Student: The target is a bacterial acylphosphatase.

Target sequence: MRDRAARRGLISGRVQGVYYRESTRQQAQRLGVTGWVRNLADGRVECHLEGSVEALTHMERWLWQGPTAAQVTGVVLEEVACEGLTDFQVRRKDA

Starting minibinder: QYSPEEIEALYTYETAKEVARDIRNGGDNGNSEPEVVEATRAFLAALAEVGVDSQDALDALSDRQILRAFRAVLASPSRRRAYEAFDEAV

Predicted structure:
């Protein structure tokens, strides 16, 4: 995808148990962003995002807000290679 | 002031209100992940068993009423399991 980029990173704060993962998936779907999101054992959320640079910029802004019950204190994303993902998934511990 | 456990209960409840509303309104149009939908419905059923049995009731409780409902949920092994599954799913 010549016009697509990928970013992967970590979201910190009150971000687990607050509908963050599913809300992230829904927002990604609205923006045409593919990838995944999962809870980490240390209380953070990890994500991988693929899309246009513009979509990723909007997505990062939303990640700082999150759903109503979330309190985001940090978002750290790094550029990574695209994996060619075609959907956005919530990845759970038993997967 | 509320204990850490009580604060967590209040956050979980606020999350339940948001998710229930999203599911009821069609959310992103029935695209909510099935695991989230199933866990949410089970937790709402647990809340209904202890008297919180409508969206209006869900939205109207004070913090103290919420904590009382949570204590009643946690007093039953089956309702406790529904709460735990919900918390993990969201």
């Amino acid at each position: 995808m010549r016009d697509r980029a990928a970013r992967r990173g970590l979201i910190s704060g009150r971000v687990q148990g607050v509908y963050y993962r599913e809300s992230t998936r829904q927002q990604a779907q609205r923006l045409g962003v593919t990838g995944w999101v999962r809870n980490l054992a240390d209380g953070r959320v990890e994500c991988h995002l693929e899309g246009s640079v513009e979509a990723l910029t909007h997505m990062e802004r939303w990640l700082w807000q999150g759903p109503t019950a979330a309190q985001v204190t940090g978002v750290v994303l790094e550029e990574v290679a695209c994996e060619g993902l075609t959907d956005f998934q919530v990845r759970r511990k038993d997967a | 002031q509320y204990s850490p456990e009580e604060i967590e209960a209040l956050y979980t409840y606020e999350t339940a209100k948001e998710v229930a509303r999203d599911i009821r309104n069609g959310g992103d149009n029935g695209n909510s992940e099935p695991e989230v939908v199933e866990a949410t419905r089970a937790f709402l059923a647990a809340l209904a068993e202890v008297g919180v049995d409508s969206q209006d009731a869900l939205d109207a409780l004070s913090d103290r009423q919420i904590l009382r409902a949570f204590r009643a949920v946690l007093a039953s092994p089956s309702r406790r399991r529904a709460y735990e599954a919900f918390d993990e799913a969201v």

All structures and binding outcomes here are computed, not measured. What does the binder change T15M do?

Tutor: Predicted affinity falls sharply. T15, in the binder's first helix, rests against the target's V18, and with methionine the binder has no reliable placement. The longer side chain probably lacks room.

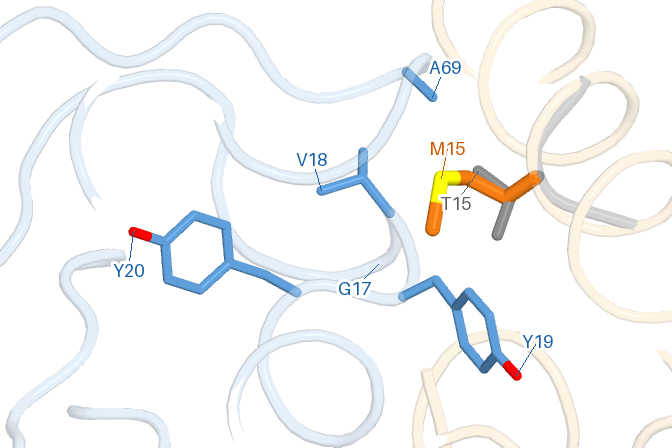
T15M overlaid on the earlier pose near target V18 and Y19, with the old side chain gray, the new one orange and target residues blue. Here and below, any dashes link polar atoms that lie close in one sampled model; the description keeps to bonds found in a majority of the models.

Student: What about E18Q with N31H?

Tutor: The pair is predicted to be very harmful. Binder E18 touches target Y19 and hydrogen-bonds to the backbone of T68, while the backbone of binder N31 bonds to target R25. The variant has no dependable pose, and neither change can be blamed alone.

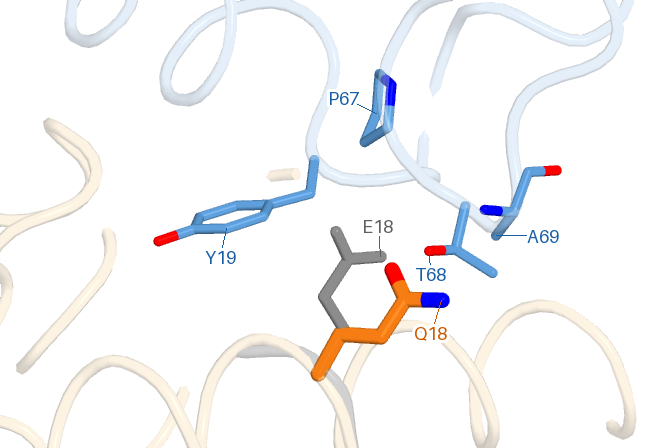
E18Q overlaid on the earlier pose, with target Y19, P67 and T68.

Student: And S32I?

Tutor: The modelled interaction gets much stronger, so this becomes the reference, the design that later steps build on and are compared with. The serine, in a binder loop, only grazes the target, whereas isoleucine lies against target E22, probably along the nonpolar stretch of its side chain. Binder E14 also gains contact with target A69, and binder E18 with target P67 and T68.

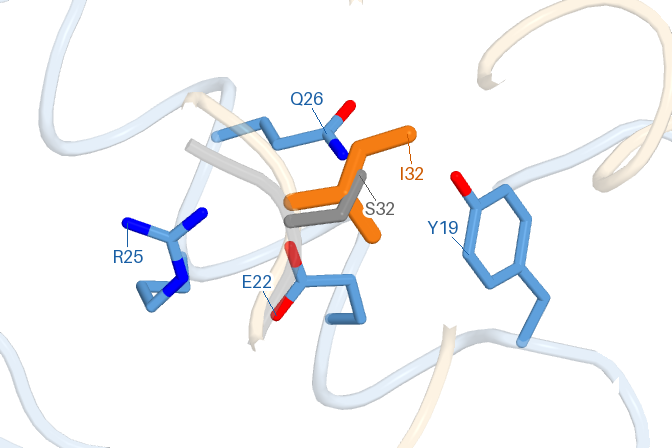
S32I with target Y19, E22, R25 and Q26.

Student: How does V36I fare?

Tutor: Computed binding goes far down. V36, in the binder's second helix, touches target E22. Isoleucine reaches target Y19 as well, but the backbone of binder E33 loses its hydrogen bond to target E22. The extra carbon may nudge the neighbouring loop out of place.

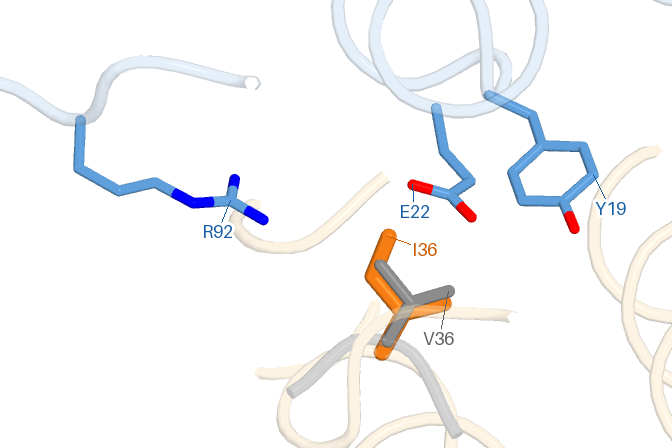
V36I with target Y19, E22 and R92.

Student: What happens with D22V and E35W together?

Tutor: Predicted affinity falls steeply. In the reference, binder D22 hydrogen-bonds to target Y19, and binder E35 forms a salt bridge with target R92. Valine cannot make that hydrogen bond and tryptophan has no charge, so either could explain why no convincing complex emerges.

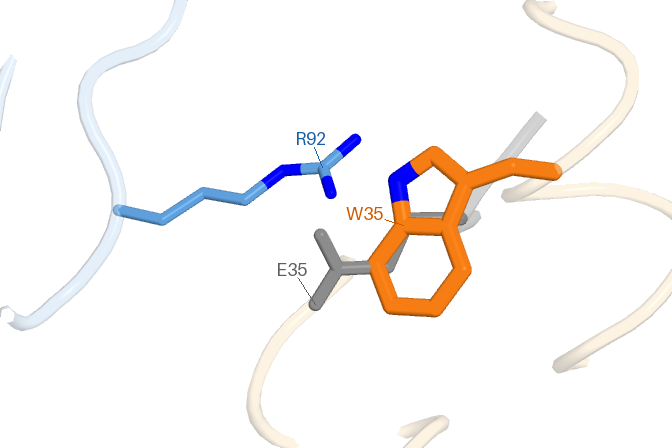
E35W beside target R92.

Student: And D87L?

Tutor: It is predicted to be helpful and joins S32I in the reference. Position 87, in the binder's fifth helix, only brushes target G17 with either side chain, and binder T15 loses a contact with target Y19. The contacts do not explain the gain.

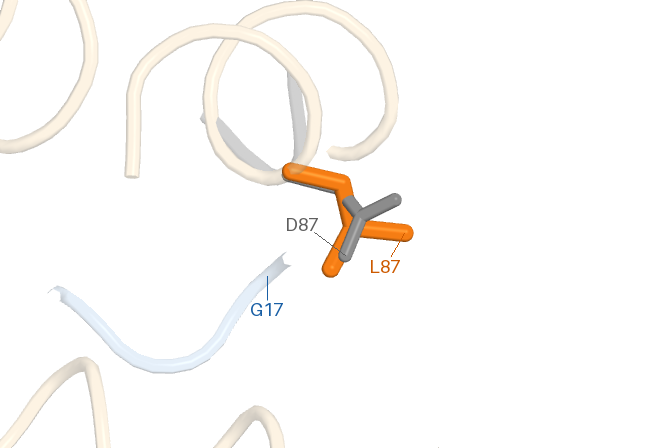
D87L beside target G17.

Student: What does the step with I32R and E33I give?

Tutor: A much weaker modelled interaction. The new arginine sits near target R25, where like charges may repel. Binder I33 touches the target's E22 and V90 but cannot keep the glutamate's salt bridge to target R92, and binder E35 loses its bridge too. Either change could be responsible.

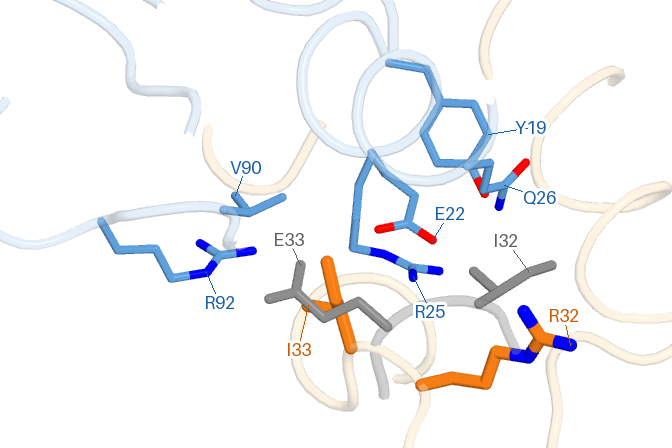
I32R and E33I with target E22, R25, V90 and R92.

Student: Suppose D22V is paired with V36I?

Tutor: Computed binding drops a long way, leaving no trustworthy pose. Valine removes the group on binder D22 that bonds to target Y19, but V36I is already damaging alone, so this says little about D22V itself.

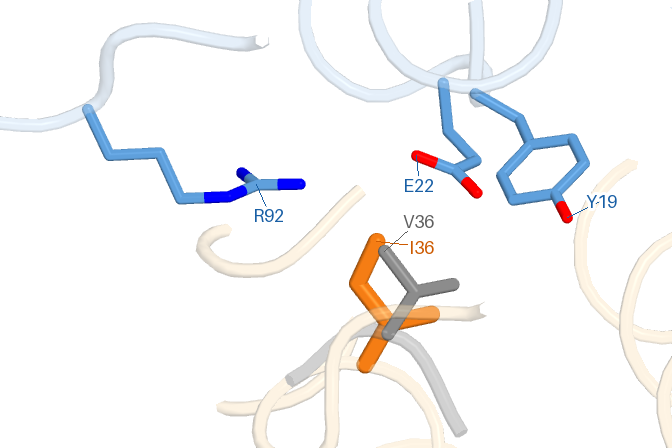
V36I near target Y19, E22 and R92.

Student: How about E8Y with T15F?

Tutor: Together they are predicted to be very harmful, and the binder's placement becomes uncertain. Tyrosine cannot keep binder E8's salt bridge to target R14, and phenylalanine is far bulkier than the threonine beside target V18. Crowding would agree with T15M, though this step does not isolate it.

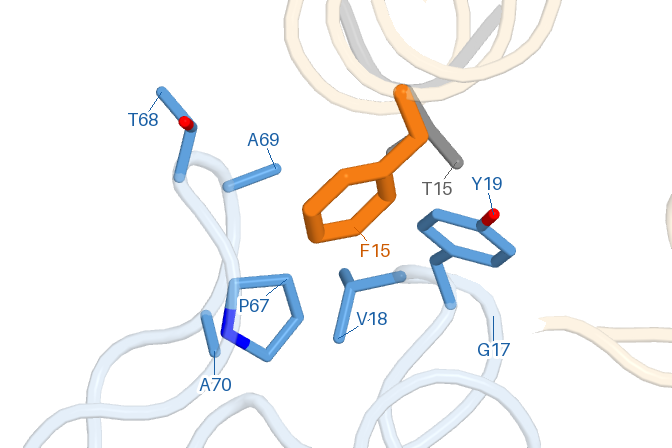
T15F overlaid on the earlier pose, with target V18, Y19 and A69.

Student: What does E18H do?

Tutor: It is predicted to be harmless, with no gain, so the reference keeps glutamate. Histidine gives up the hydrogen bond to target T68 but lies against target Y19 and P67. Either that bond is dispensable or the ring's packing makes up for it.

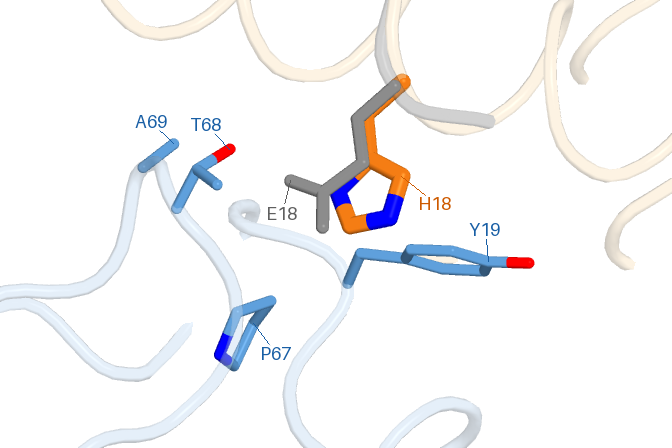
E18H with target Y19, P67, T68 and A69.

Student: And D22H?

Tutor: Predicted affinity falls. Like aspartate, histidine touches target Y19 and hydrogen-bonds to it, so the contacts offer no explanation. Aspartate's smaller size or its charge may suit this spot better.

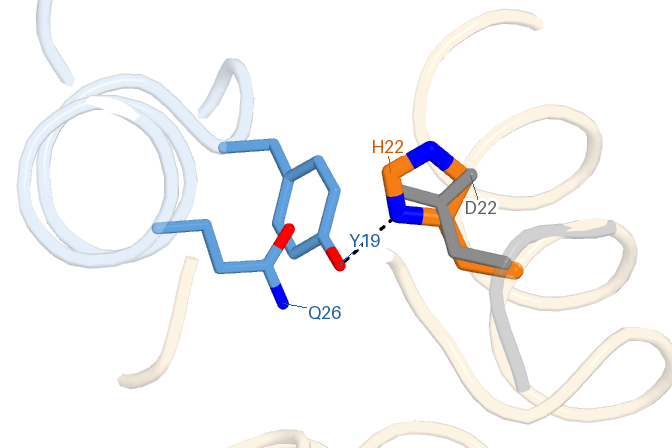
D22H with target Y19 and Q26.

Student: What comes of I32K?

Tutor: The modelled interaction gets weaker. Isoleucine leans on target E22, while lysine finds no lasting partner. New hydrogen bonds appear elsewhere, but those from binder E18, N31 and E33 to target T68, R25 and E22, respectively, disappear. This suggests that isoleucine helps seat the loop.

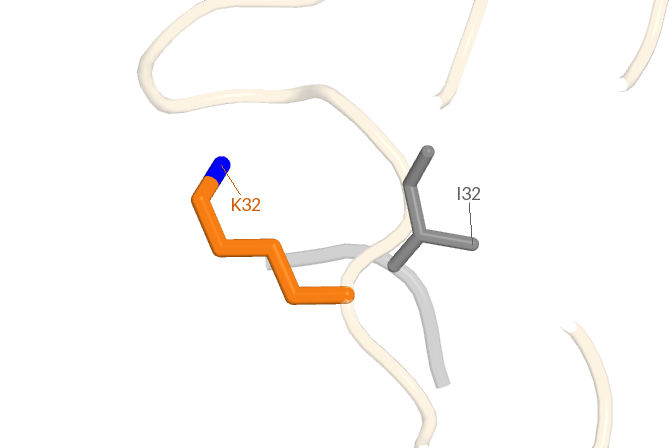
I32K, with the old binder overlaid on the new pose.

Student: And I32K together with L87A?

Tutor: Computed binding goes down sharply. Lysine again has no stable contact, and the same hydrogen bonds are lost. The drop is larger than with I32K alone, hinting that leucine serves better than alanine at binder position 87, although both merely skim target G17.

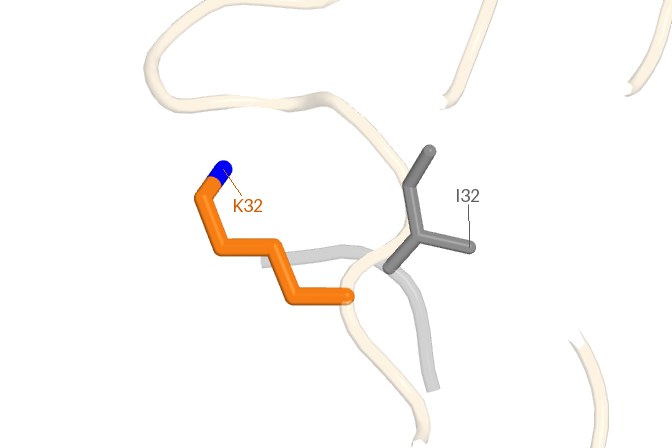
I32K in the paired variant, with the old binder overlaid on the new pose.

Student: How does D28E turn out?

Tutor: Predicted affinity holds about level, and the reference stays. D28, in the binder's loop, has a salt bridge with target R30 that the longer glutamate does not maintain. That bridge appears to contribute little.

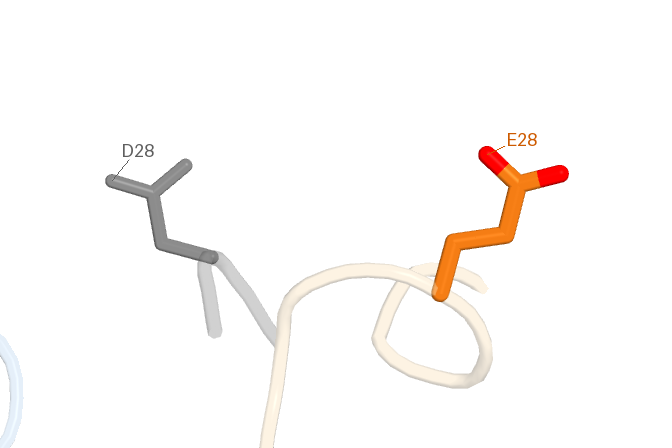
D28E, with the old binder overlaid on the new pose.

Student: What about V90S, at the binder's C-terminus?

Tutor: That change is predicted to be harmful. Serine keeps the backbone-to-backbone hydrogen bond with target Y19 but loses valine's contact with target G17. Glycine leaves its backbone exposed, and a nonpolar side chain probably covers it better.

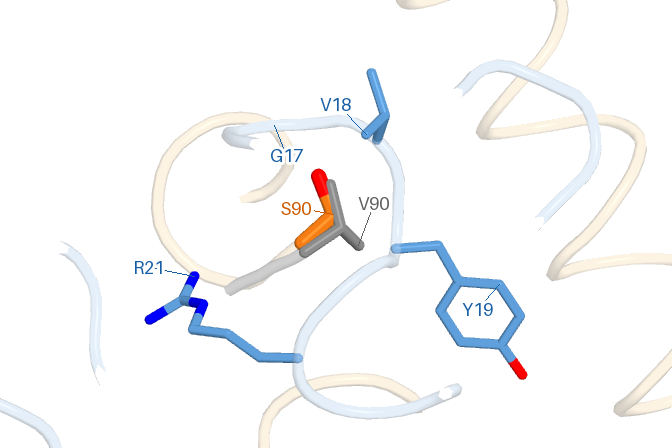
V90S with target G17, V18, Y19 and R21.

Student: And N29T?

Tutor: Computed binding is essentially unchanged, and the change is not kept. Neither residue at this binder loop position stays in touch with the target, which fits the result.

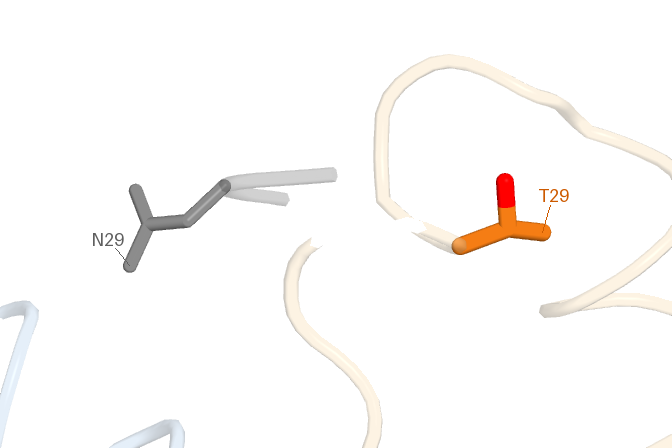
N29T, with the old binder overlaid on the new pose.

Student: What if N29L comes with A89M?

Tutor: The modelled interaction weakens. Binder position 29 still has no lasting contact. Methionine keeps alanine's backbone bond to target R92 and also presses against that arginine, while binder E35 loses its salt bridge there. Methionine may displace a better partner, but the two changes are not separated.

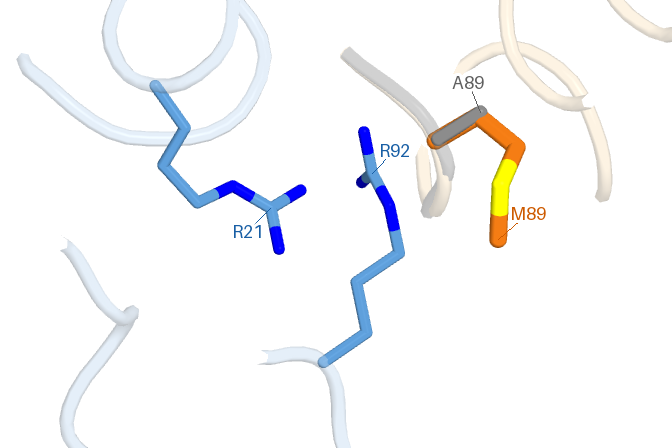
A89M with target R21 and R92.

Student: How do Y11T and L87T do?

Tutor: Predicted affinity rises, and both enter the reference. In the binder's first helix, T11 retains tyrosine's contact with target R14 but drops its packing and hydrogen bond with target Q71. Binder T87, like leucine, hardly reaches target G17. These contacts do not account for the gain, and neither change earns sole credit.

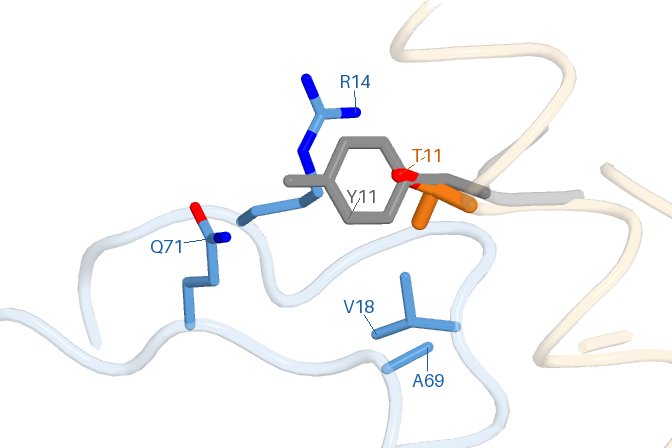
Y11T with target R14, V18, A69 and Q71.

Student: And E14D with E18K?

Tutor: The modelled interaction gets far weaker. The shorter aspartate no longer reaches target A69. Lysine still touches target Y19 but loses glutamate's contacts with target P67 and T68, hydrogen bonds included. Together they seem to loosen the first helix's hold on that target loop.

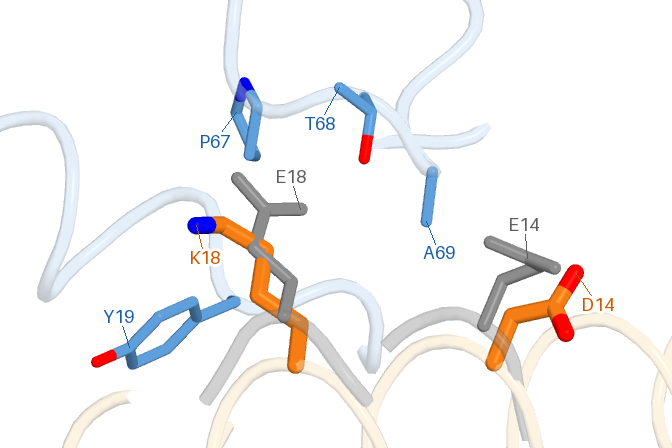
E14D and E18K with target Y19, P67, T68 and A69.

Student: Which design ranks highest overall?

Tutor: The one carrying Y11T, S32I and D87T relative to the start. Its computed binding is far stronger than the starting design's, and its interface is predicted with confidence.

Its sequence: QYSPEEIEALTTYETAKEVARDIRNGGDNGNIEPEVVEATRAFLAALAEVGVDSQDALDALSDRQILRAFRAVLASPSRRRAYEAFTEAV

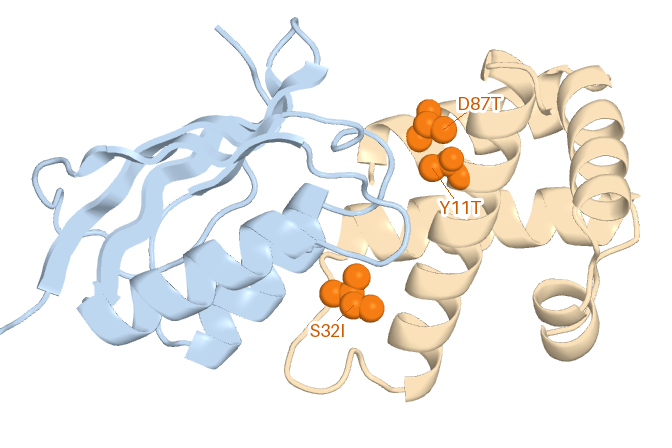
The whole final complex, with the target pale blue, the binder pale orange and side chains that differ from the start as orange spheres.

Student: So what does this target want from a binder?

Tutor: The predictions favor surrounding target Y19 with binder E18, V19, D22, V36 and V90. Position 18 accepts glutamate or histidine, 22 does best with aspartate among the residues tried, and 90 prefers nonpolar valine to serine. They also favor isoleucine at binder position 32 against target E22, and acidic side chains at 33 and 35 facing target R92, though those two are only changed in pairs. Threonines at binder positions 11 and 87 do well together, for unclear reasons, while 28 and 29 tolerate modest swaps.

They disfavor extra bulk at binder positions 15 and 36, positive charge at 32, and combinations that break the salt bridges to target R92 or give up contact with the target loop from P67 to A69.